# Design review: an antibody Fv against an XRE family transcriptional regulator

The starting design was an antibody Fv modelled against an XRE family transcriptional regulator from Parafrankia sp. EUN1f, possibly a single domain of that protein. Nothing here was measured: every structure and every effect on binding was predicted. Numbering runs sequentially along each chain.

Target: MMAVMASTTVRVDGTEIRRRRIWLRYPQREMAAKIGMDQGYLSRLECGRRDRVSVQMLARIEAHLGRLDEPASTPRPSIPVESS

Starting design: VH: QVQLQQSDAELVKPGASVKISCKASGYTFTRYAMHWAKQKPEQGLEWIGYIDPKKGSTKYNEKFKGKATLTADKSSSTAYMQLNSLTSEDSAVYFCKRGHLDHWGQGTTLTVSS VL: DIQMTQSPASLSVSVGETVTITCRASENIFMGLAWYQQKQGKSPQLLVYATEELFDGVPSRFSGSGSGTQYSLKINSLQSEDFGSYYCQHFRKYPYTFGGGTRLEIK

Modelled complex:
């Protein structure tokens, strides 16, 4: 889908997005790819230089991080078993 | 290790109330919402709502407003669900779960019969 | 409310076969979907979240896919420990409804 055709935008708490992503040990590039967001835009959201996303993009963020308006509820990723 | 330990099965009469507990351990209780779900064999799983244990705020499935009341005690890391005005339709297994995705309690069977 | 229509309701299969279970949402859920496995008499256990993200410790023979309103859970090379019930659940908006479930039986 062409993101340029997105309609309504909403304000998001980029600090909370960053906190949840880091807590999940989710590299910024990988999360950006999974949700279909430009990594530079995700970086600007997380640092507070931007604070809006489309409602569709918010839904994709929340699929990975949980709803931002409720307490953290995302699973922790596994720690890989070390190969010797 | 995250653990959610629910209270024992209950057998109660119609019209009574019951309070099911969910004791959390192995994580910071106030950091995660506590969700509740109902399961009946023929009707599957239903989401009841959640409580924010830090603030005490709640969100309910409209179907369960008035039926269920969610509370939490931070000092004991325990969440509670009270079910009021019980009928046979309330007979089910009830689960607590940390957040909307991961750890579930073992379930509490509620039987409402005369 | 978003309705989740899960199919099939039950399925009898042999060990080693490949199984696909589907969930259809009544509106776009933007990949905010999880899959759970429930063994008889036990609580549900998370298999997949965000449509395709495998939860810790879940075997790679499980995979999720989908977008928009249509989602699938695939189990490759079914093992005997995979029998039980499977449920989807969406997280798009309140209430977080579940699919009706799929009973997976070993033939």
């Amino acid at each position: 889908m062409m993101a340029v055709m997105a309609s309504t935008t909403v304000r998001v708490d980029g600090t909370e997005i960053r906190r949840r992503r880091i807590w999940l040990r989710y590299p910024q590039r990988e999360m950006a790819a999974k949700i279909g967001m430009d990594q530079g835009y995700l970086s600007r959201l997380e640092c507070g230089r931007r604070d809006r996303v489309s409602v569709q993009m918010l839904a994709r963020i929340e699929a990975h991080l949980g709803r931002l308006d409720e307490p953290a509820s995302t699973p922790r990723p596994s720690i890989p078993v070390e190969s010797s | 290790q995250v653990q959610l330990q629910q209270s024992d099965a209950e057998l109660v009469k119609p019209g009574a109330s019951v309070k099911i507990s969910c004791k959390a351990s192995g994580y910071t209780f106030t950091r995660y919402a506590m969700h509740w779900a109902k399961q009946k064999p023929e009707q599957g799983l239903e989401w009841i709502g959640y409580i924010d244990p830090k603030k005490g705020s709640t969100k309910y499935n409209e179907k369960f407003k008035g039926k269920a009341t969610l509370t939490a005690d931070k000092s004991s890391s325990t969440a509670y669900m009270q079910l009021n005005s019980l009928t046979s339709e309330d007979s089910a297994v009830y689960f607590c779960k940390r957040g909307h995705l991961d750890h579930w309690g073992q379930g509490t069977t509620l039987t409402v019969s005369s | 409310d978003i309705q989740m229509t899960q199919s099939p309701a039950s399925l009898s299969v042999s060990v080693g076969e490949t199984v696909t279970i589907t969930c259809r949402a009544s509106e776009n859920i933007f990949m905010g979907l999880a899959w759970y496995q429930q063994k008889q008499g036990k609580s549900p256990q998370l298999l997949v979240y965000a449509t395709e993200e495998l939860f810790d410790g879940v075997p790679s023979r499980f995979s999720g896919s989908g977008s928009g309103t249509q989602y699938s859970l695939k189990i490759n090379s079914l093992q005997s420990e995979d029998f039980g019930s499977y449920y989807c659940q969406h997280f798009r908006k309140y209430p977080y409804t579940f699919g009706g479930g799929t009973r997976l039986e070993i033939k």

The light chain lay against the target's helical residues A59, A63 and H64, formed a salt bridge with K34, and reached loop residues R67 and E70. The heavy chain followed that target loop from G66 to P75 and also touched W23.

## Design 1

The first substitutions were light-chain F30T + A50Q + Y96E. F30 had rested on target Q56 and A59, A50 on A63 and H64, and Y96 on R67 while hydrogen-bonding to E70. With these introduced, predicted binding weakened, and the starting design remained the current lead.

No reliable pose emerged. Glutamate may have been repelled by target E70, or glutamine may have crowded the helix.

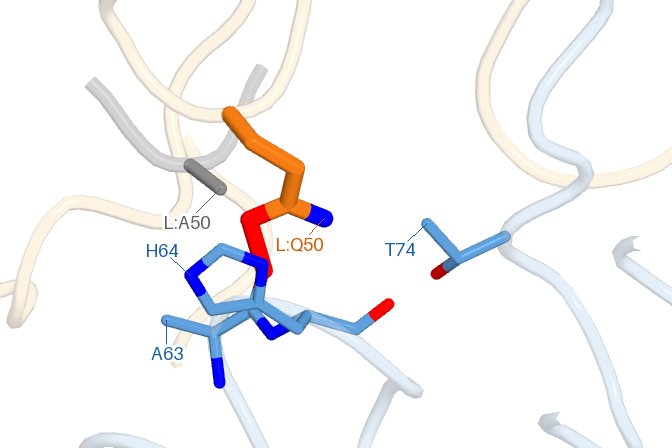
Light-chain A50Q beside target A63, H64 and T74, with the old side chain gray, the new one orange and target residues blue. In every panel, a dashed line is a polar contact in that particular model; a bond that most other predictions lack is treated as absent in the text.

## Design 2

Heavy-chain D102I was joined by light-chain G32L + D56Y. D102 had contacted target P75, G32 had grazed A63, and D56 had hydrogen-bonded to S78. The variant's predicted affinity sank below the current lead's, and it was dropped.

Its placement was uncertain, so losing the S78 hydrogen bond was only one possible cause.

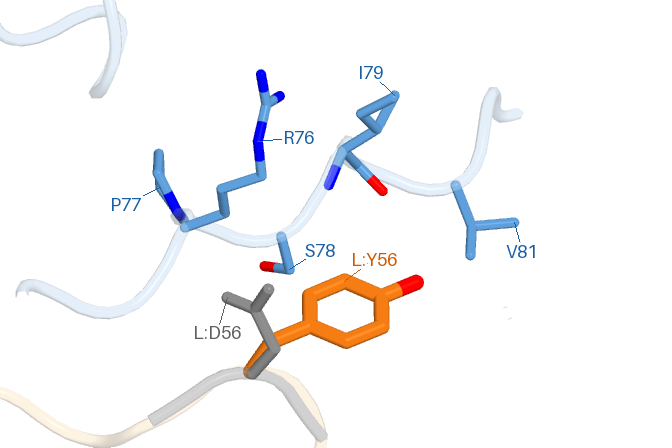
Light-chain D56Y, overlaid on the earlier pose, near target R76, P77, S78 and I79.

## Design 3

Heavy-chain D52N removed a negative charge from a CDR-H2 residue lying against target P71. Next to the current lead, the variant was predicted to bind about equally well, and it was not adopted.

N52 kept the P71 contact, suggesting that the charge mattered little. Heavy-chain Y32 gained a hydrogen bond to target W23 and light-chain Y94 met E70, without evident benefit.

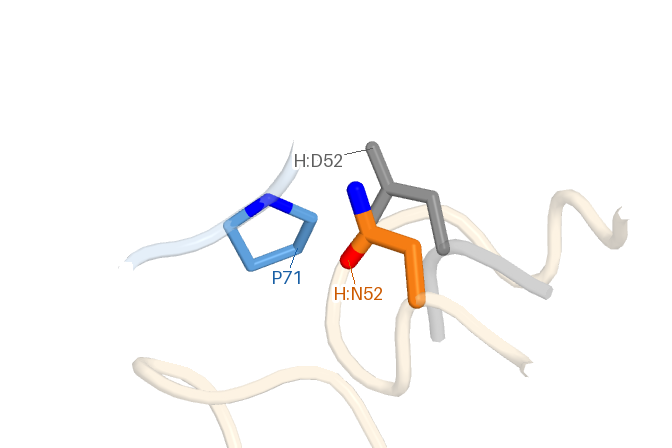
Heavy-chain D52N beside target P71.

## Design 4

Light-chain F91Y added a hydroxyl to a CDR-L3 ring that had made no consistent target contact. Once it was introduced, predicted binding improved, and this design became the current lead.

Y91 sat against target A63 and hydrogen-bonded to its backbone. Phenylalanine cannot make that bond, so the hydroxyl probably supplied a new anchor on the helix.

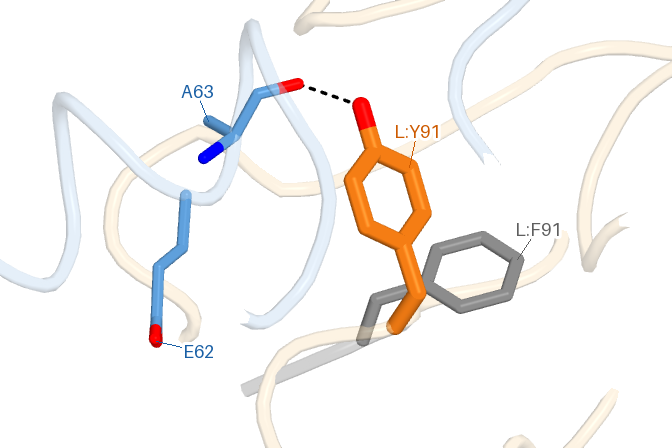
Light-chain F91Y beside target E62 and A63.

## Design 5

Heavy-chain A33F came with light-chain Y91F + Y94E. A33 had touched target P71, Y91 had held A63, and Y94 had lain against R67 while hydrogen-bonding to E70. Computed affinity fell far below that of the current lead, which was retained.

There was no dependable pose to inspect. The reversion removed the useful hydroxyl, while phenylalanine may have crowded target P71 and glutamate may have repelled E70.

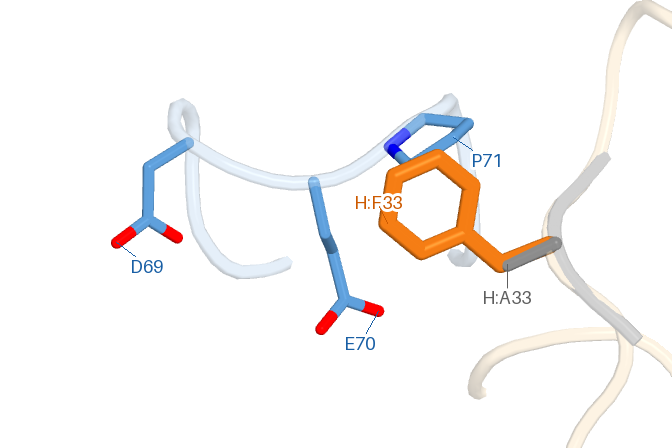
Heavy-chain A33F, overlaid on the earlier pose, near target D69, E70 and P71.

## Design 6

This design carried heavy-chain Y50T + G99H + D102Y. Y50 had covered target E70 and P71, G99 had brushed S73, and D102 had contacted P75. Compared with the current lead, it was predicted to bind worse and was set aside.

The Fv sat differently. H99 hydrogen-bonded to the backbone of target A63 and touched P80, Y102 just reached V81, and T50 had no lasting contact. The new arrangement apparently did not compensate for the one it replaced.

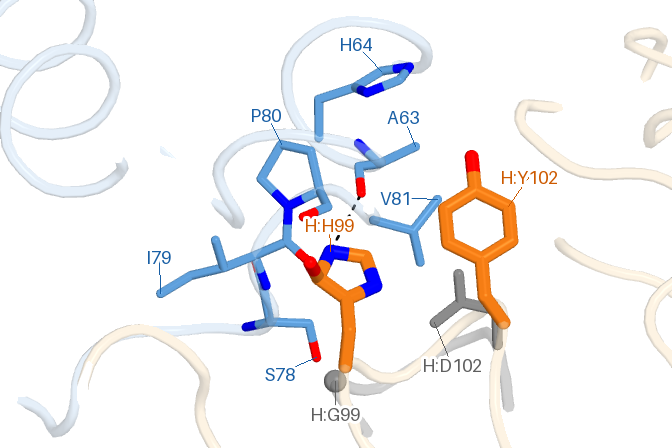
Heavy-chain G99H + D102Y near target A63, P80 and V81, with the old binder overlaid on the new pose.

## Design 7

Heavy-chain L101E changed a CDR-H3 leucine that had rested on target P75. With this single substitution, predicted binding weakened sharply, so leucine stayed.

The complex could not be modelled with confidence. A charged carboxylate was probably a poor replacement for a hydrophobic side chain against the proline ring.

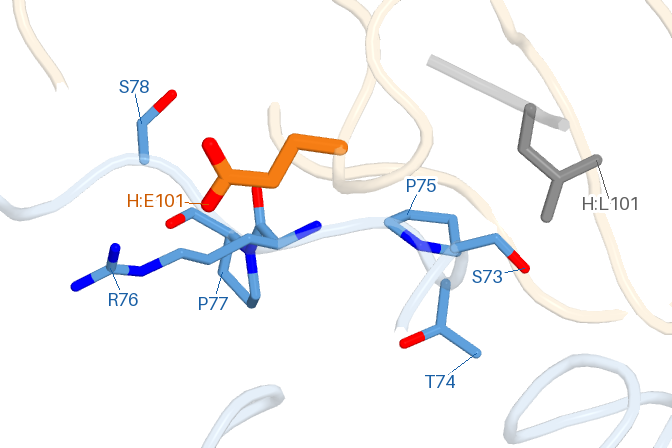
Heavy-chain L101E, overlaid on the earlier pose, beside target S73 through S78.

## Design 8

Heavy-chain Y32P was combined with light-chain M31P + R92L. Y32 had hydrogen-bonded to target W23 and touched A72, M31 had grazed A63, and R92 had contacted A59, its charge close to that of R67. Predicted affinity rose above the current lead's, and all three were carried forward.

Heavy-chain P32 met target S73 and P75. Light-chain P31 covered target A59, R60 and A63, while L92 covered A59, E62 and A63 and kept the position's backbone hydrogen bond to R67. Elsewhere, heavy-chain H100 gained contact with target G66, heavy-chain L101 left P75, and light-chain F30 left Q56 and A59. Better nonpolar packing on the helix and relief of charge repulsion were plausible reasons, though no substitution was tested alone.

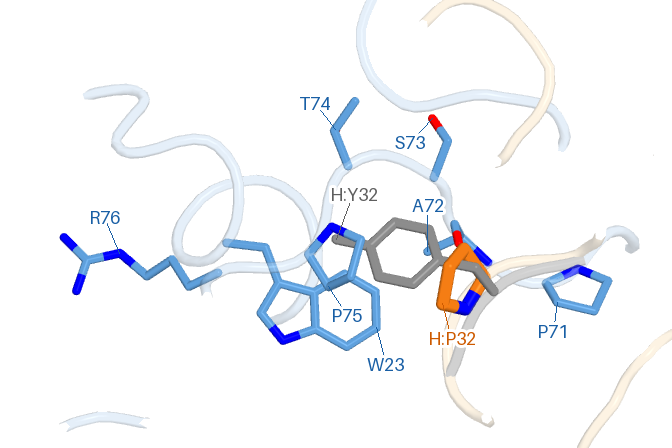
Heavy-chain Y32P near target W23, A72, S73 and P75.

## Design 9

Heavy-chain H100L accompanied light-chain G32L + Y91I. H100 had lain on target G66, G32 had skimmed A63, and Y91 had bonded to the A63 backbone. Next to the current lead, the variant was expected to bind far worse, and it was discarded.

The pose shifted. L100 and I91 made backbone hydrogen bonds to target S73 and R67, respectively, and light-chain L32 met A59 and A63. However, the bond to A63 vanished, as did the one from heavy-chain H35 to E70, and both new prolines lost some packing. Bulk at light-chain position 32 may have pushed the Fv off these anchors.

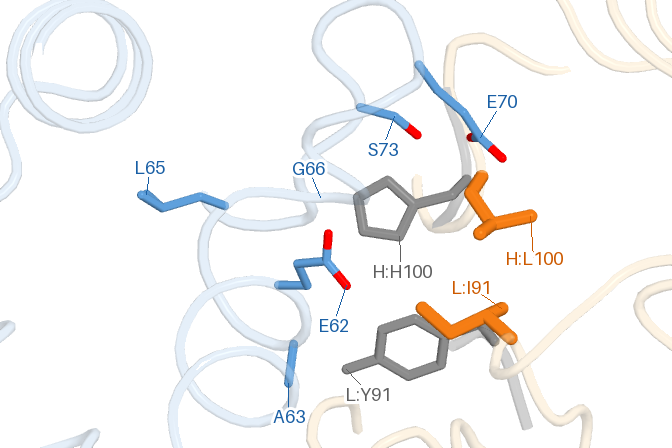
Heavy-chain H100L and light-chain Y91I near target A63, G66, E70 and S73.

## Design 10

Heavy-chain Y50V was paired with light-chain G32L + L92I. Y50 had covered target E70 and P71, G32 had brushed A63, and L92 had spanned A59, E62 and A63. When these went in, predicted binding weakened greatly, and none was kept.

No trustworthy pose was found. Valine may have been too short to reach the loop, and either light-chain substitution may have fitted the helix poorly.

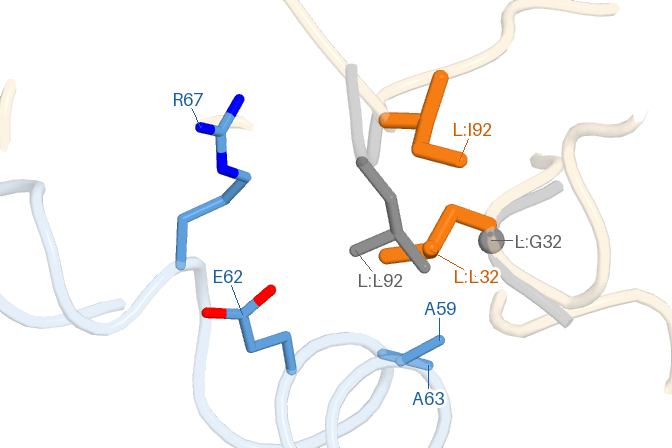
Light-chain G32L + L92I near target A59, E62, A63 and R67.

## Design 11

Heavy-chain P32Y + A33F and light-chain L92R restored two starting residues and enlarged a third. P32 had touched target S73 and P75, A33 had met P71, and L92 had lain along the helix. Modelled affinity dropped far below that of the current lead, which stood.

The pose was unresolved. Arginine may have revived the repulsion with target R67, and A33F again possibly crowded P71.

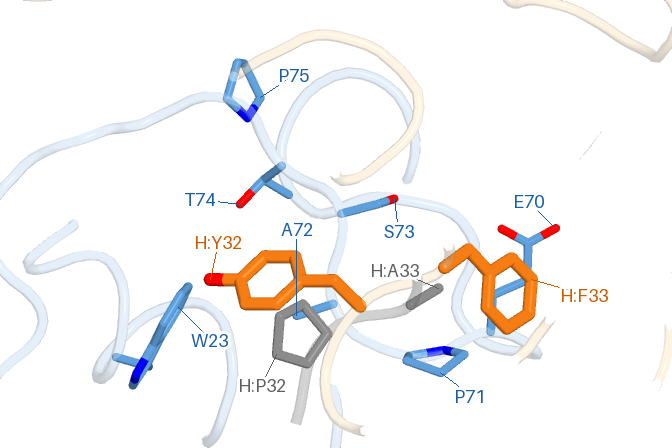
Heavy-chain P32Y + A33F near target W23, P71, S73 and P75.

## Design 12

The substitutions were heavy-chain R31S + D52N + L101E. R31 had touched target W23 and P75 while close to the like-charged R19, D52 had contacted P71, and L101 by now had no stable partner. Against the current lead, the variant was predicted to bind better, and it took over.

S31 lightly touched target P71, A72 and S73, N52 stayed on P71, and E101 grazed S73. Heavy-chain P32 traded target P75 for A72, and heavy-chain A33 gained a backbone-to-backbone hydrogen bond with P71. Removing the repulsion may have let CDR-H1 settle closer. L101E, so costly in design 7, was probably tolerated because the position no longer rested on P75.

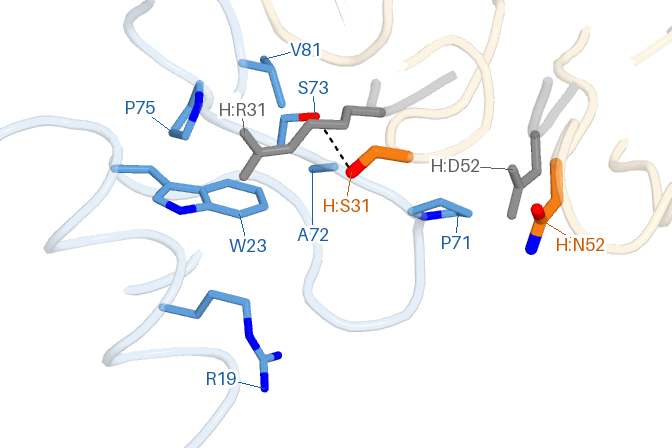
Heavy-chain R31S + D52N near target R19, W23, P71 and A72.

## Design 13

Heavy-chain G99P + D102N came with light-chain E53Q. G99 had skimmed target E70, D102 had no regular contact, and E53 had touched K34 and H64, forming a salt bridge with K34. With these in place, predicted binding became much weaker, and the current lead was unchanged.

Q53 kept the packing but lost the salt bridge. P99 grazed target E70 and P71, and N102 remained unengaged. Heavy-chain R98 gained a hydrogen bond to target S73, while light-chain L92 lost its helix packing. Both losses probably contributed.

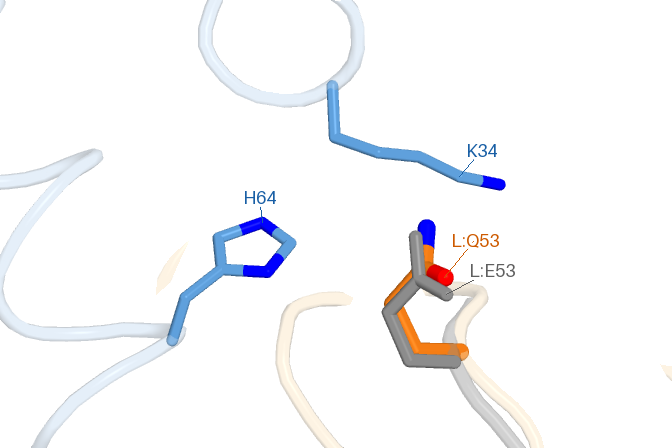
Light-chain E53Q beside target K34 and H64.

## Design 14

Heavy-chain P32A was combined with light-chain Y49Q + L92N. P32 had rested on target A72, framework residue Y49 had brushed A63 and H64, and L92 had covered A59, E62 and A63. The variant's expected affinity sank far below the current lead's, and it was dropped.

It had no convincing pose. Polar asparagine may have suited the helix patch poorly, and alanine may have loosened CDR-H1.

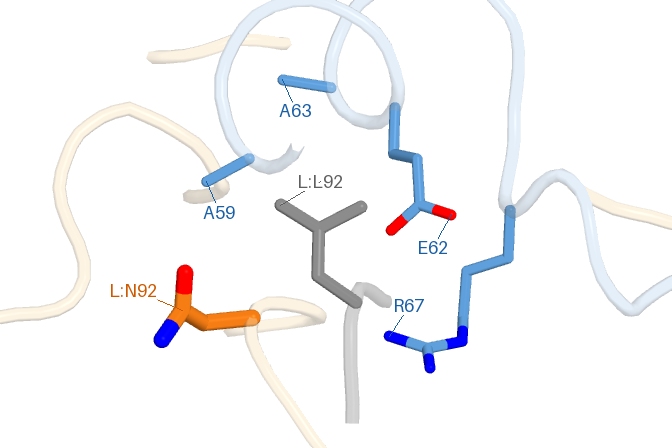
Light-chain L92N near target A59, E62, A63 and R67.

## Design 15

This design carried heavy-chain Y27H + P32L + N52Q. Y27 had no persistent target contact, whereas P32 had touched A72 and N52 had touched P71. Beside the current lead, it was predicted to bind far worse and was not kept.

Its position on the target was unclear. Longer side chains at heavy-chain positions 32 and 52 may have spoiled the close approach to the loop.

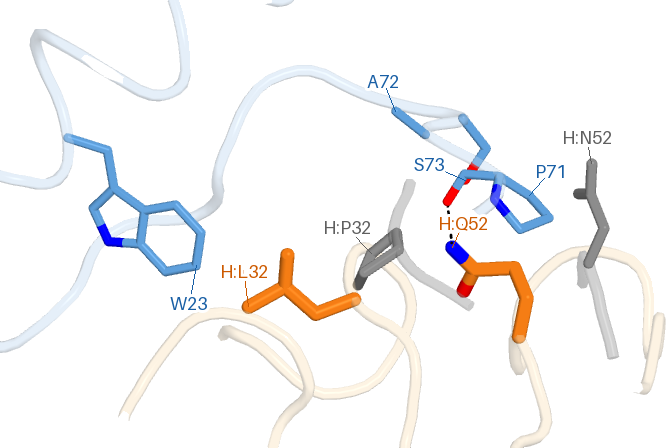
Heavy-chain P32L + N52Q near target W23, P71, A72 and S73.

## Design 16

Heavy-chain H100S joined light-chain P31L + Y49N. H100 had contacted target G66, P31 had covered A59, R60 and A63, and Y49 had grazed A63 and H64. Introducing them weakened predicted binding severely, and the current lead held.

No pose could be assigned reliably. Serine was perhaps too small to cover G66, and leucine may have altered the CDR-L1 shape set by proline.

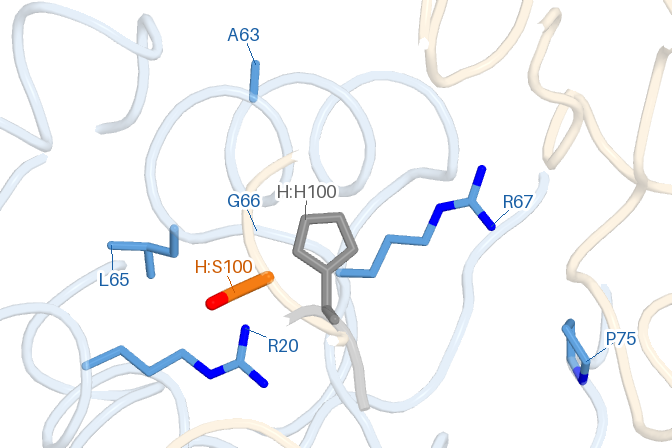
Heavy-chain H100S near target L65, G66 and R67.

## Design 17

Heavy-chain Y27E + E101Q accompanied light-chain Y49F. Y27 had made no regular target contact, E101 had brushed S73, and Y49 had skimmed A63 and H64. Predicted affinity fell far below the current lead's, and the substitutions were rejected.

F49 settled against target H64, while E27 and Q101 had no steady partners. Heavy-chain P32 left target A72, A33 lost its hydrogen bond with P71, and H100 left G66. The substituted residues' own contacts did not explain so large a drop, which suggested an indirect effect on heavy-chain loop shape.

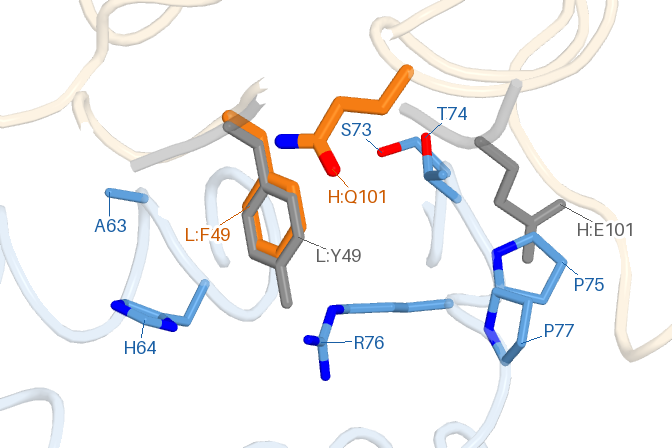
Heavy-chain E101Q and light-chain Y49F near target A63, H64 and S73.

## The best design and what the target wants

Design 12 was best overall, with a confidently modelled interface and far better predicted binding than the start. It carried heavy-chain R31S + Y32P + D52N + L101E and light-chain M31P + F91Y + R92L.

Final design: VH: QVQLQQSDAELVKPGASVKISCKASGYTFTSPAMHWAKQKPEQGLEWIGYINPKKGSTKYNEKFKGKATLTADKSSSTAYMQLNSLTSEDSAVYFCKRGHEDHWGQGTTLTVSS VL: DIQMTQSPASLSVSVGETVTITCRASENIFPGLAWYQQKQGKSPQLLVYATEELFDGVPSRFSGSGSGTQYSLKINSLQSEDFGSYYCQHYLKYPYTFGGGTRLEIK

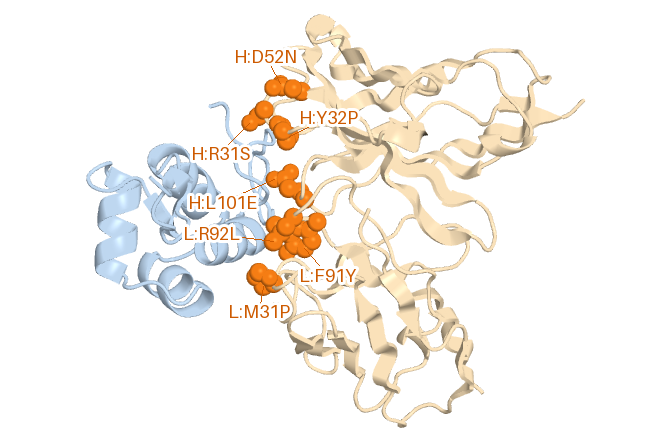
The whole final complex, with the target pale blue, the binder pale orange and side chains that differ from the start as orange spheres.

On the target helix, the predictions favored nonpolar packing with polar anchors. Light-chain P31, A50 and L92 covered the face from A59 to H64, while acidic E53 paired with target K34. Tyrosine at light-chain position 91, bonded to the A63 backbone, was the only gain traced to a single substitution.

Along the target loop, they favored rings able to hydrogen-bond: light-chain Y94 and Y96 at R67 and E70, and heavy-chain H35 at E70. Heavy-chain Y50 and H100 supplied ring packing nearby. Around target P71 and A72, they favored compact heavy-chain residues, namely P32, A33 and either asparagine or aspartate at position 52.

The predictions argued against bulk at heavy-chain position 33 or light-chain position 32, and against like charges near target R19, R67 or E70, although that evidence came from combined substitutions. They disfavored glutamate at heavy-chain position 101 while that residue lay on target P75, and accepted it in a design where the contact had gone.